Q: What kind of surface does this 80-residue minibinder cover? Its target is a ribosomal subunit interface protein from Bacteroidota, possibly one domain of it.

Target: MEKFNLNIKYNKQNLALEVKEYLHHSHQRCKIEVFQDEKLLVSFNPDDHETLSVCQNPAQLDNKLVHLIADKIEEKIDLLG

Starting binder: SEEAREAEQAEVRAHMIRSKQTIEKFIAKERPKLSPAQYSLLMSKLVSLQKEIDNPESPEAGEAVNSQAREALREIIAAQ

A: A largely acidic one. Binder helix 1 lies along the target's D48–T51 loop and reaches target E75 and I77. Helix 3 meets the same loop and the target helix bearing H67, D71 and E74. All structures and effects on binding here are computed, not measured.

Q: In the first trial, do the binder mutations F26→Y and I77→V help or hurt?

A: They hurt predicted binding badly. Both original residues rest against target H49, with binder I77 also touching target T51, and the variant has no reliable placement. An added hydroxyl or a lost methyl may spoil that fit. The starting design remains the current lead.

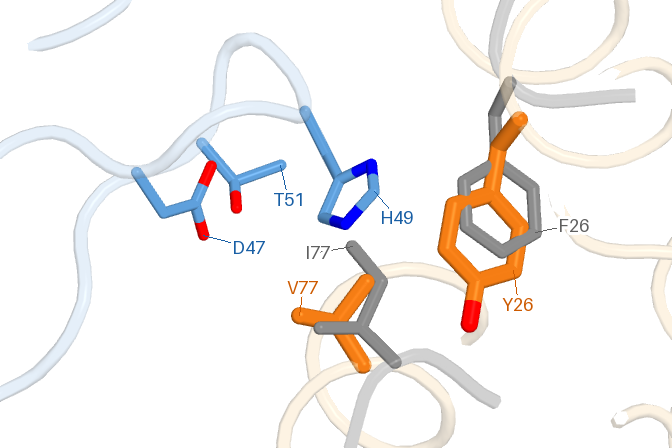
Binder F26→Y and I77→V near target H49 and T51, with old side chains gray, new ones orange and target residues blue. Each close-up shows one of several predicted models, with close polar atoms joined by dashes; the text goes by what most predictions agree on, which may be fewer bonds.

Q: What do R70→Y and E71→P do to binding?

A: They are predicted to weaken it greatly. Binder R70 forms salt bridges with target D71 and E74, and binder E71 hydrogen-bonds to target H67. No dependable complex emerges, perhaps because tyrosine removes the charge or proline disrupts helix 3.

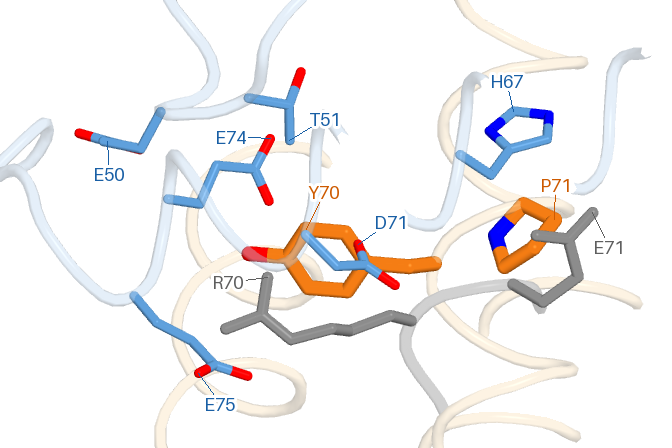
Binder R70→Y and E71→P near target H67, D71 and E74.

Q: What verdict would you give R18→K with R74→K?

A: Favourable; modelled binding goes up, making this the current lead. On helix 1, K18 keeps arginine's hydrogen bond to the backbone of target I77 and adds one to that of target E74. On helix 3, K74 still touches target H67 and pairs with target D71 and E74. The added bond may explain the gain, though neither mutation is tested alone.

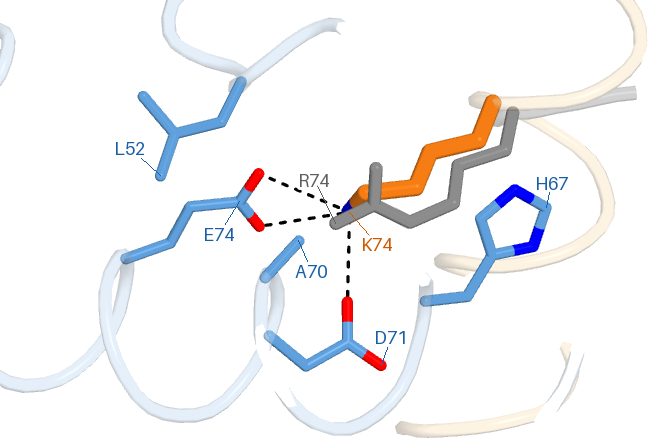
Binder R74→K near target H67, D71 and E74.

Q: Would E30→I with I77→R help or hurt the interaction?

A: Hurt, severely, in the prediction. Binder E30 and I77 both lean on target H49, and the variant cannot be placed with confidence. A long, charged arginine may fit poorly where isoleucine meets the loop.

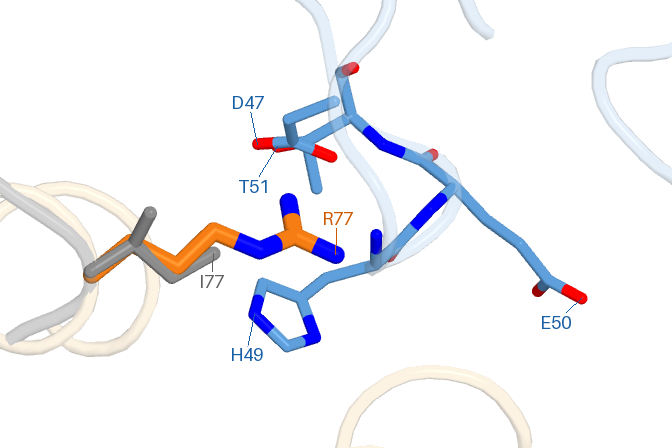
Binder I77→R near target H49 and T51, overlaid on the earlier design's pose.

Q: E30→Y with E71→H: keep or toss?

A: Toss; expected binding worsens sharply. The original glutamates touch target H49 and H67, respectively, and may suit those histidines better than rings do. Without a trustworthy structure for the variant, that remains a guess.

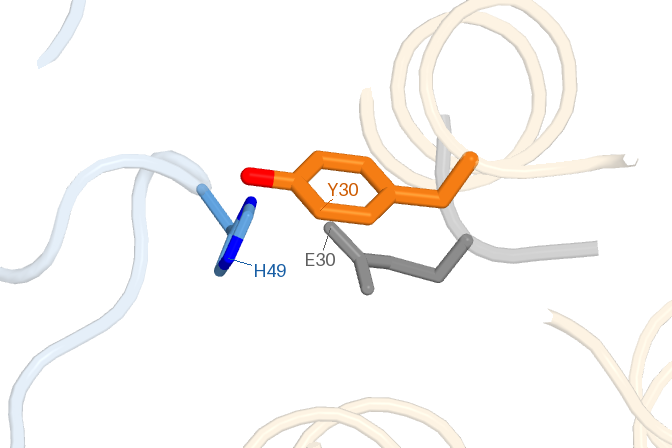
Binder E30→Y beside target H49.

Q: Might the variant with T22→K and R70→H bind more poorly?

A: Yes, far poorer binding is expected. Binder T22 hydrogen-bonds to target E50, while R70 pairs with the acids of the target helix. The new contacts are uncertain, but a short, mostly neutral histidine seems unlikely to replace those salt bridges.

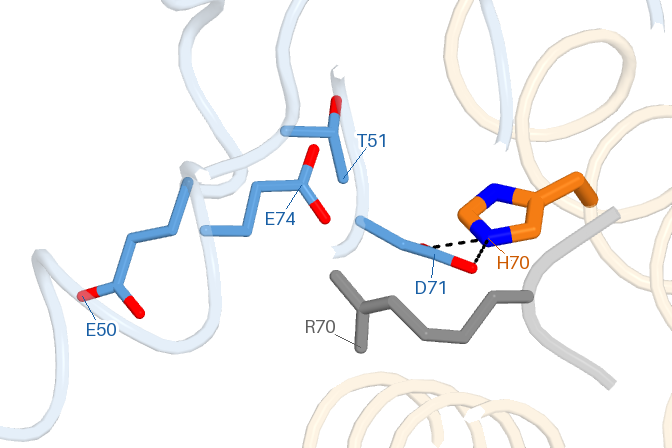
Binder R70→H near target D71 and E74.

Q: Do S67→R and K74→R help or hurt?

A: Neither; predicted binding is about level, so the current lead stays. Binder S67 only grazes target D71, whereas R67 pairs with target D71 and E75 but sits near the target's positive K72. Binder R74 keeps lysine's contacts, touches target A70 and bonds to the backbone of target L52. Meanwhile, binder T22 loses its bond to target E50. That loss and the charge repulsion may cancel the gains.

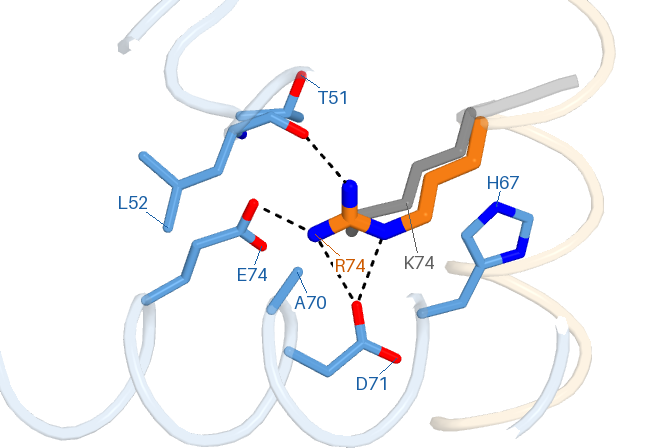
Binder K74→R near target L52, A70, D71 and E74.

Q: What do E63→H and N66→H on helix 3 do to binding?

A: They weaken it greatly in the model. Position 63 has no stable contact before or after, and H66 turns a glancing touch on target E75 into a hydrogen bond. Binder K18 loses its bond to the backbone of target E74, although the contacts hardly explain so large a drop.

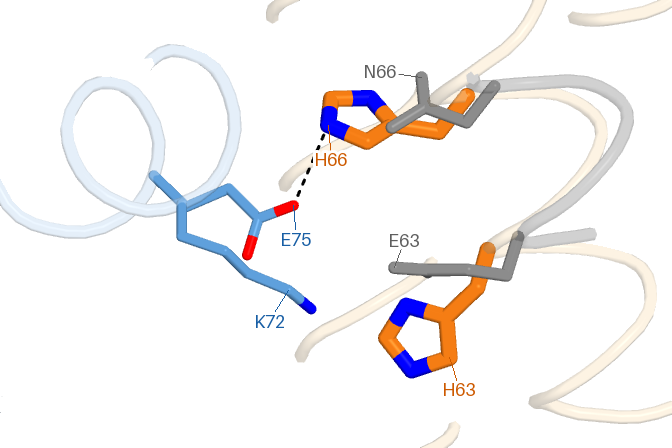
Binder E63→H and N66→H near target K72 and E75.

Q: What is your verdict on R70→T with I77→E?

A: Unfavourable; computed binding falls steeply, and no clear binding arrangement emerges. Threonine cannot reproduce the salt bridges to target D71 and E74, and glutamate puts charge where isoleucine packs against target H49 and T51. Either could be responsible.

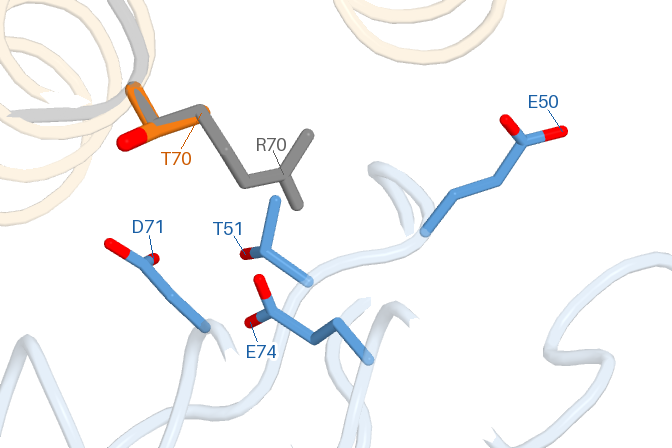
Binder R70→T near target D71 and E74, overlaid on the earlier design's pose.

Q: Would H15→D with K29→Y help or hurt?

A: Hurt, and by a lot, the prediction says. Binder H15 lies against target E75, while K29 touches target H49 and bonds to the backbone of target D48. The variant's position is unresolved, but aspartate may repel target E75, and tyrosine may miss the backbone bond.

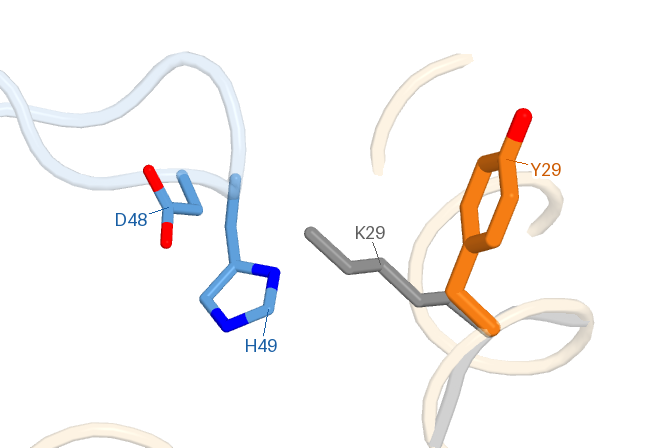
Binder K29→Y near target D48 and H49, overlaid on the earlier design's pose.

Q: H15→N with E71→R: keep or toss?

A: Keep; predicted binding improves, and this becomes the current lead. Binder N15 stays against target E75 and adds a hydrogen bond to it. Binder R71 still touches target H67, trading a hydrogen bond there for a salt bridge with target D71. Nearby, binder K74 shifts its packing from target H67 to T51, and R70 stops packing against target D71. A neutral donor and a positive charge plausibly suit this acidic helix.

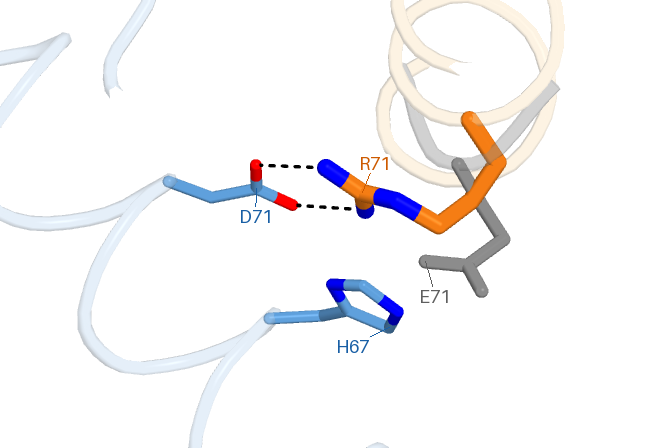
Binder E71→R near target H67 and D71.

Q: Might T22→V with K25→R be expected to bind more poorly?

A: No; it is predicted to bind better and takes over as the current lead. Binder T22 by now only brushes the loop, whereas V22 packs against target E50. Binder R25 retains lysine's salt bridge to that glutamate and also reaches target L80, while binder K29 gains a hydrogen bond to target H49. Together they may seat helix 1 more snugly.

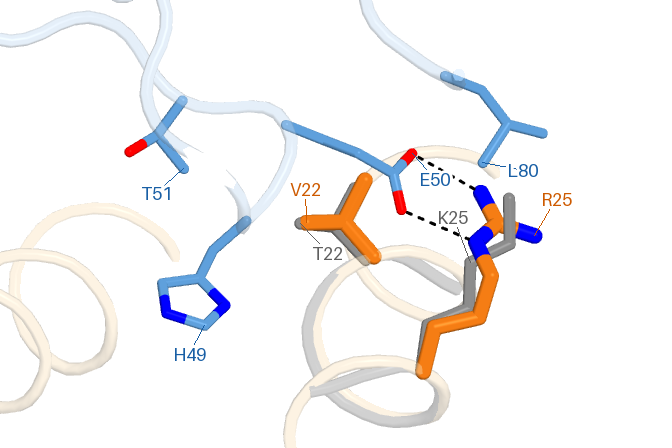
Binder T22→V and K25→R near target H49, E50 and L80.

Q: Do K18→E and E30→R help or hurt?

A: They hurt modelled binding heavily, leaving no convincing complex. Glutamate cannot donate lysine's hydrogen bonds to the backbone of target E74 and I77, a plausible cause. Reversing the charge of binder E30, against target H49, may contribute too.

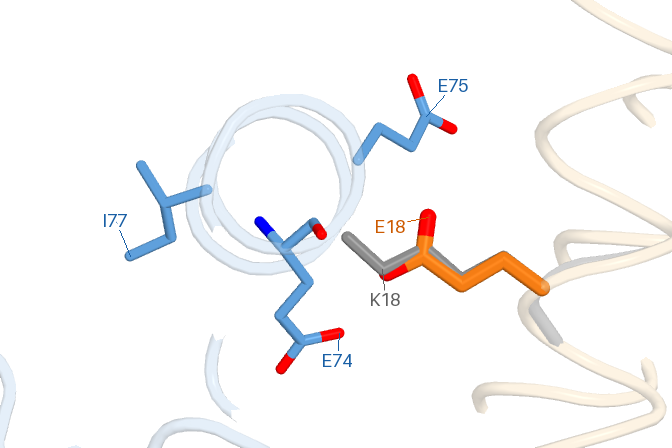
Binder K18→E near target E74 and I77, overlaid on the earlier design's pose.

Q: What do E30→Y and R71→T do to binding?

A: Predicted binding becomes much weaker. Binder Y30 touches target H49 as glutamate does, but binder K29 loses its bonds to target D48 and H49. In the current lead R71 touches and hydrogen-bonds to target H67; T71 makes no lasting contact. Threonine is probably too short, and tyrosine may disturb its neighbour.

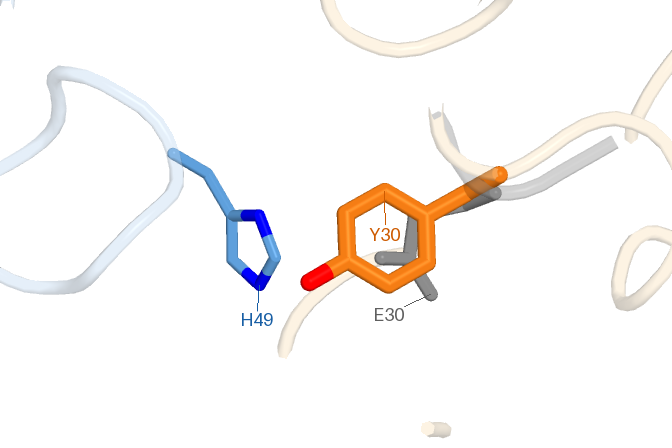
Binder E30→Y beside target H49.

Q: How would you judge K18→S with K74→Y?

A: Unfavourable; expected binding drops a long way, with no settled placement. Serine is probably too short for K18's bonds to the target backbone, and tyrosine lacks the charge that pairs binder K74 with target D71 and E74.

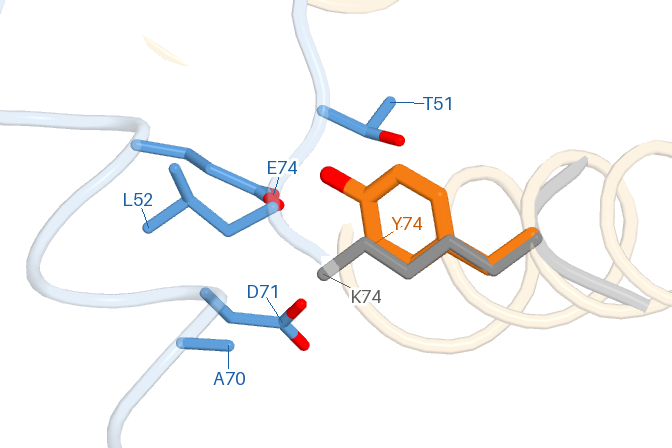
Binder K74→Y near target T51, D71 and E74, overlaid on the earlier design's pose.

Q: Would E11→A with K18→R help or hurt?

A: Hurt, with a large predicted loss. Neither residue at binder position 11 holds a steady contact. Binder R18 bonds to the backbone of target E74 but not target I77, and binder K29 loses its bond to target H49. Lysine may span the two backbone sites better, though an effect of E11→A cannot be excluded.

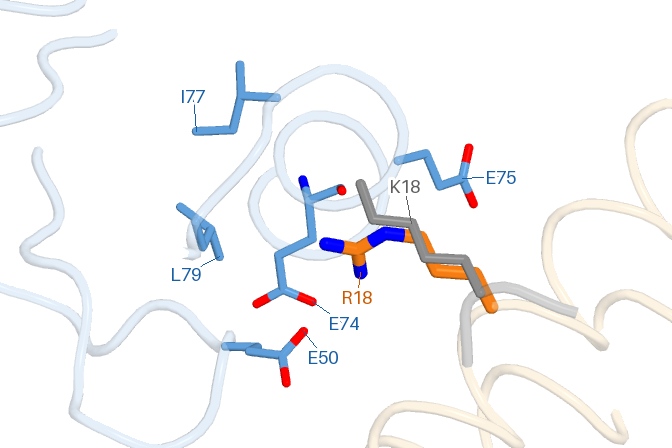
Binder K18→R near target E74 and I77.

Q: Which design comes out best overall?

A: The one carrying H15→N, R18→K, T22→V, K25→R, E71→R and R74→K. It is predicted to bind far better than the start, with a confidently modelled interface.

Final binder: SEEAREAEQAEVRANMIKSKQVIERFIAKERPKLSPAQYSLLMSKLVSLQKEIDNPESPEAGEAVNSQARRALKEIIAAQ

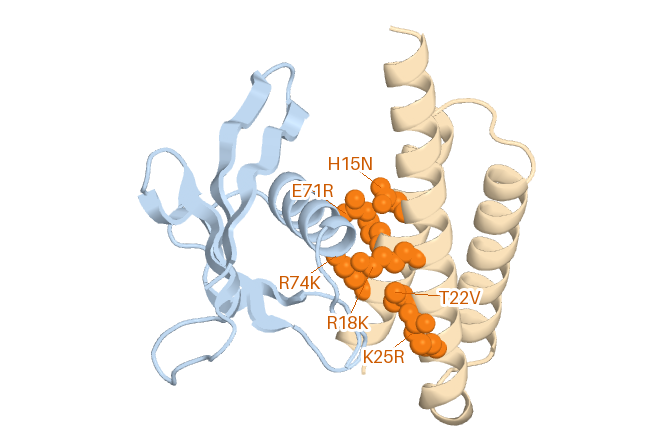
The final complex, with the target pale blue, the binder pale orange and side chains that differ from the start as orange spheres.

Q: What does this target want from a binder?

A: The predictions favor positive side chains on helix 3: R70 and K74 facing the acids of the target helix, and R71 reaching target H67. On helix 1 they favor a neutral donor at 15 for target E75, lysines at 18 and 29 for the target backbone, and valine at 22 with arginine at 25 around target E50. Binder F26, E30 and I77 supply packing around target H49.

They disfavor variants that put acids at binder positions 15, 18 or 77, remove the charge at 70 or 74, place proline in helix 3, or alter the residues around target H49. Extra salt bridges do not guarantee a gain. Since every trial pairs two mutations, each single-position preference remains an inference.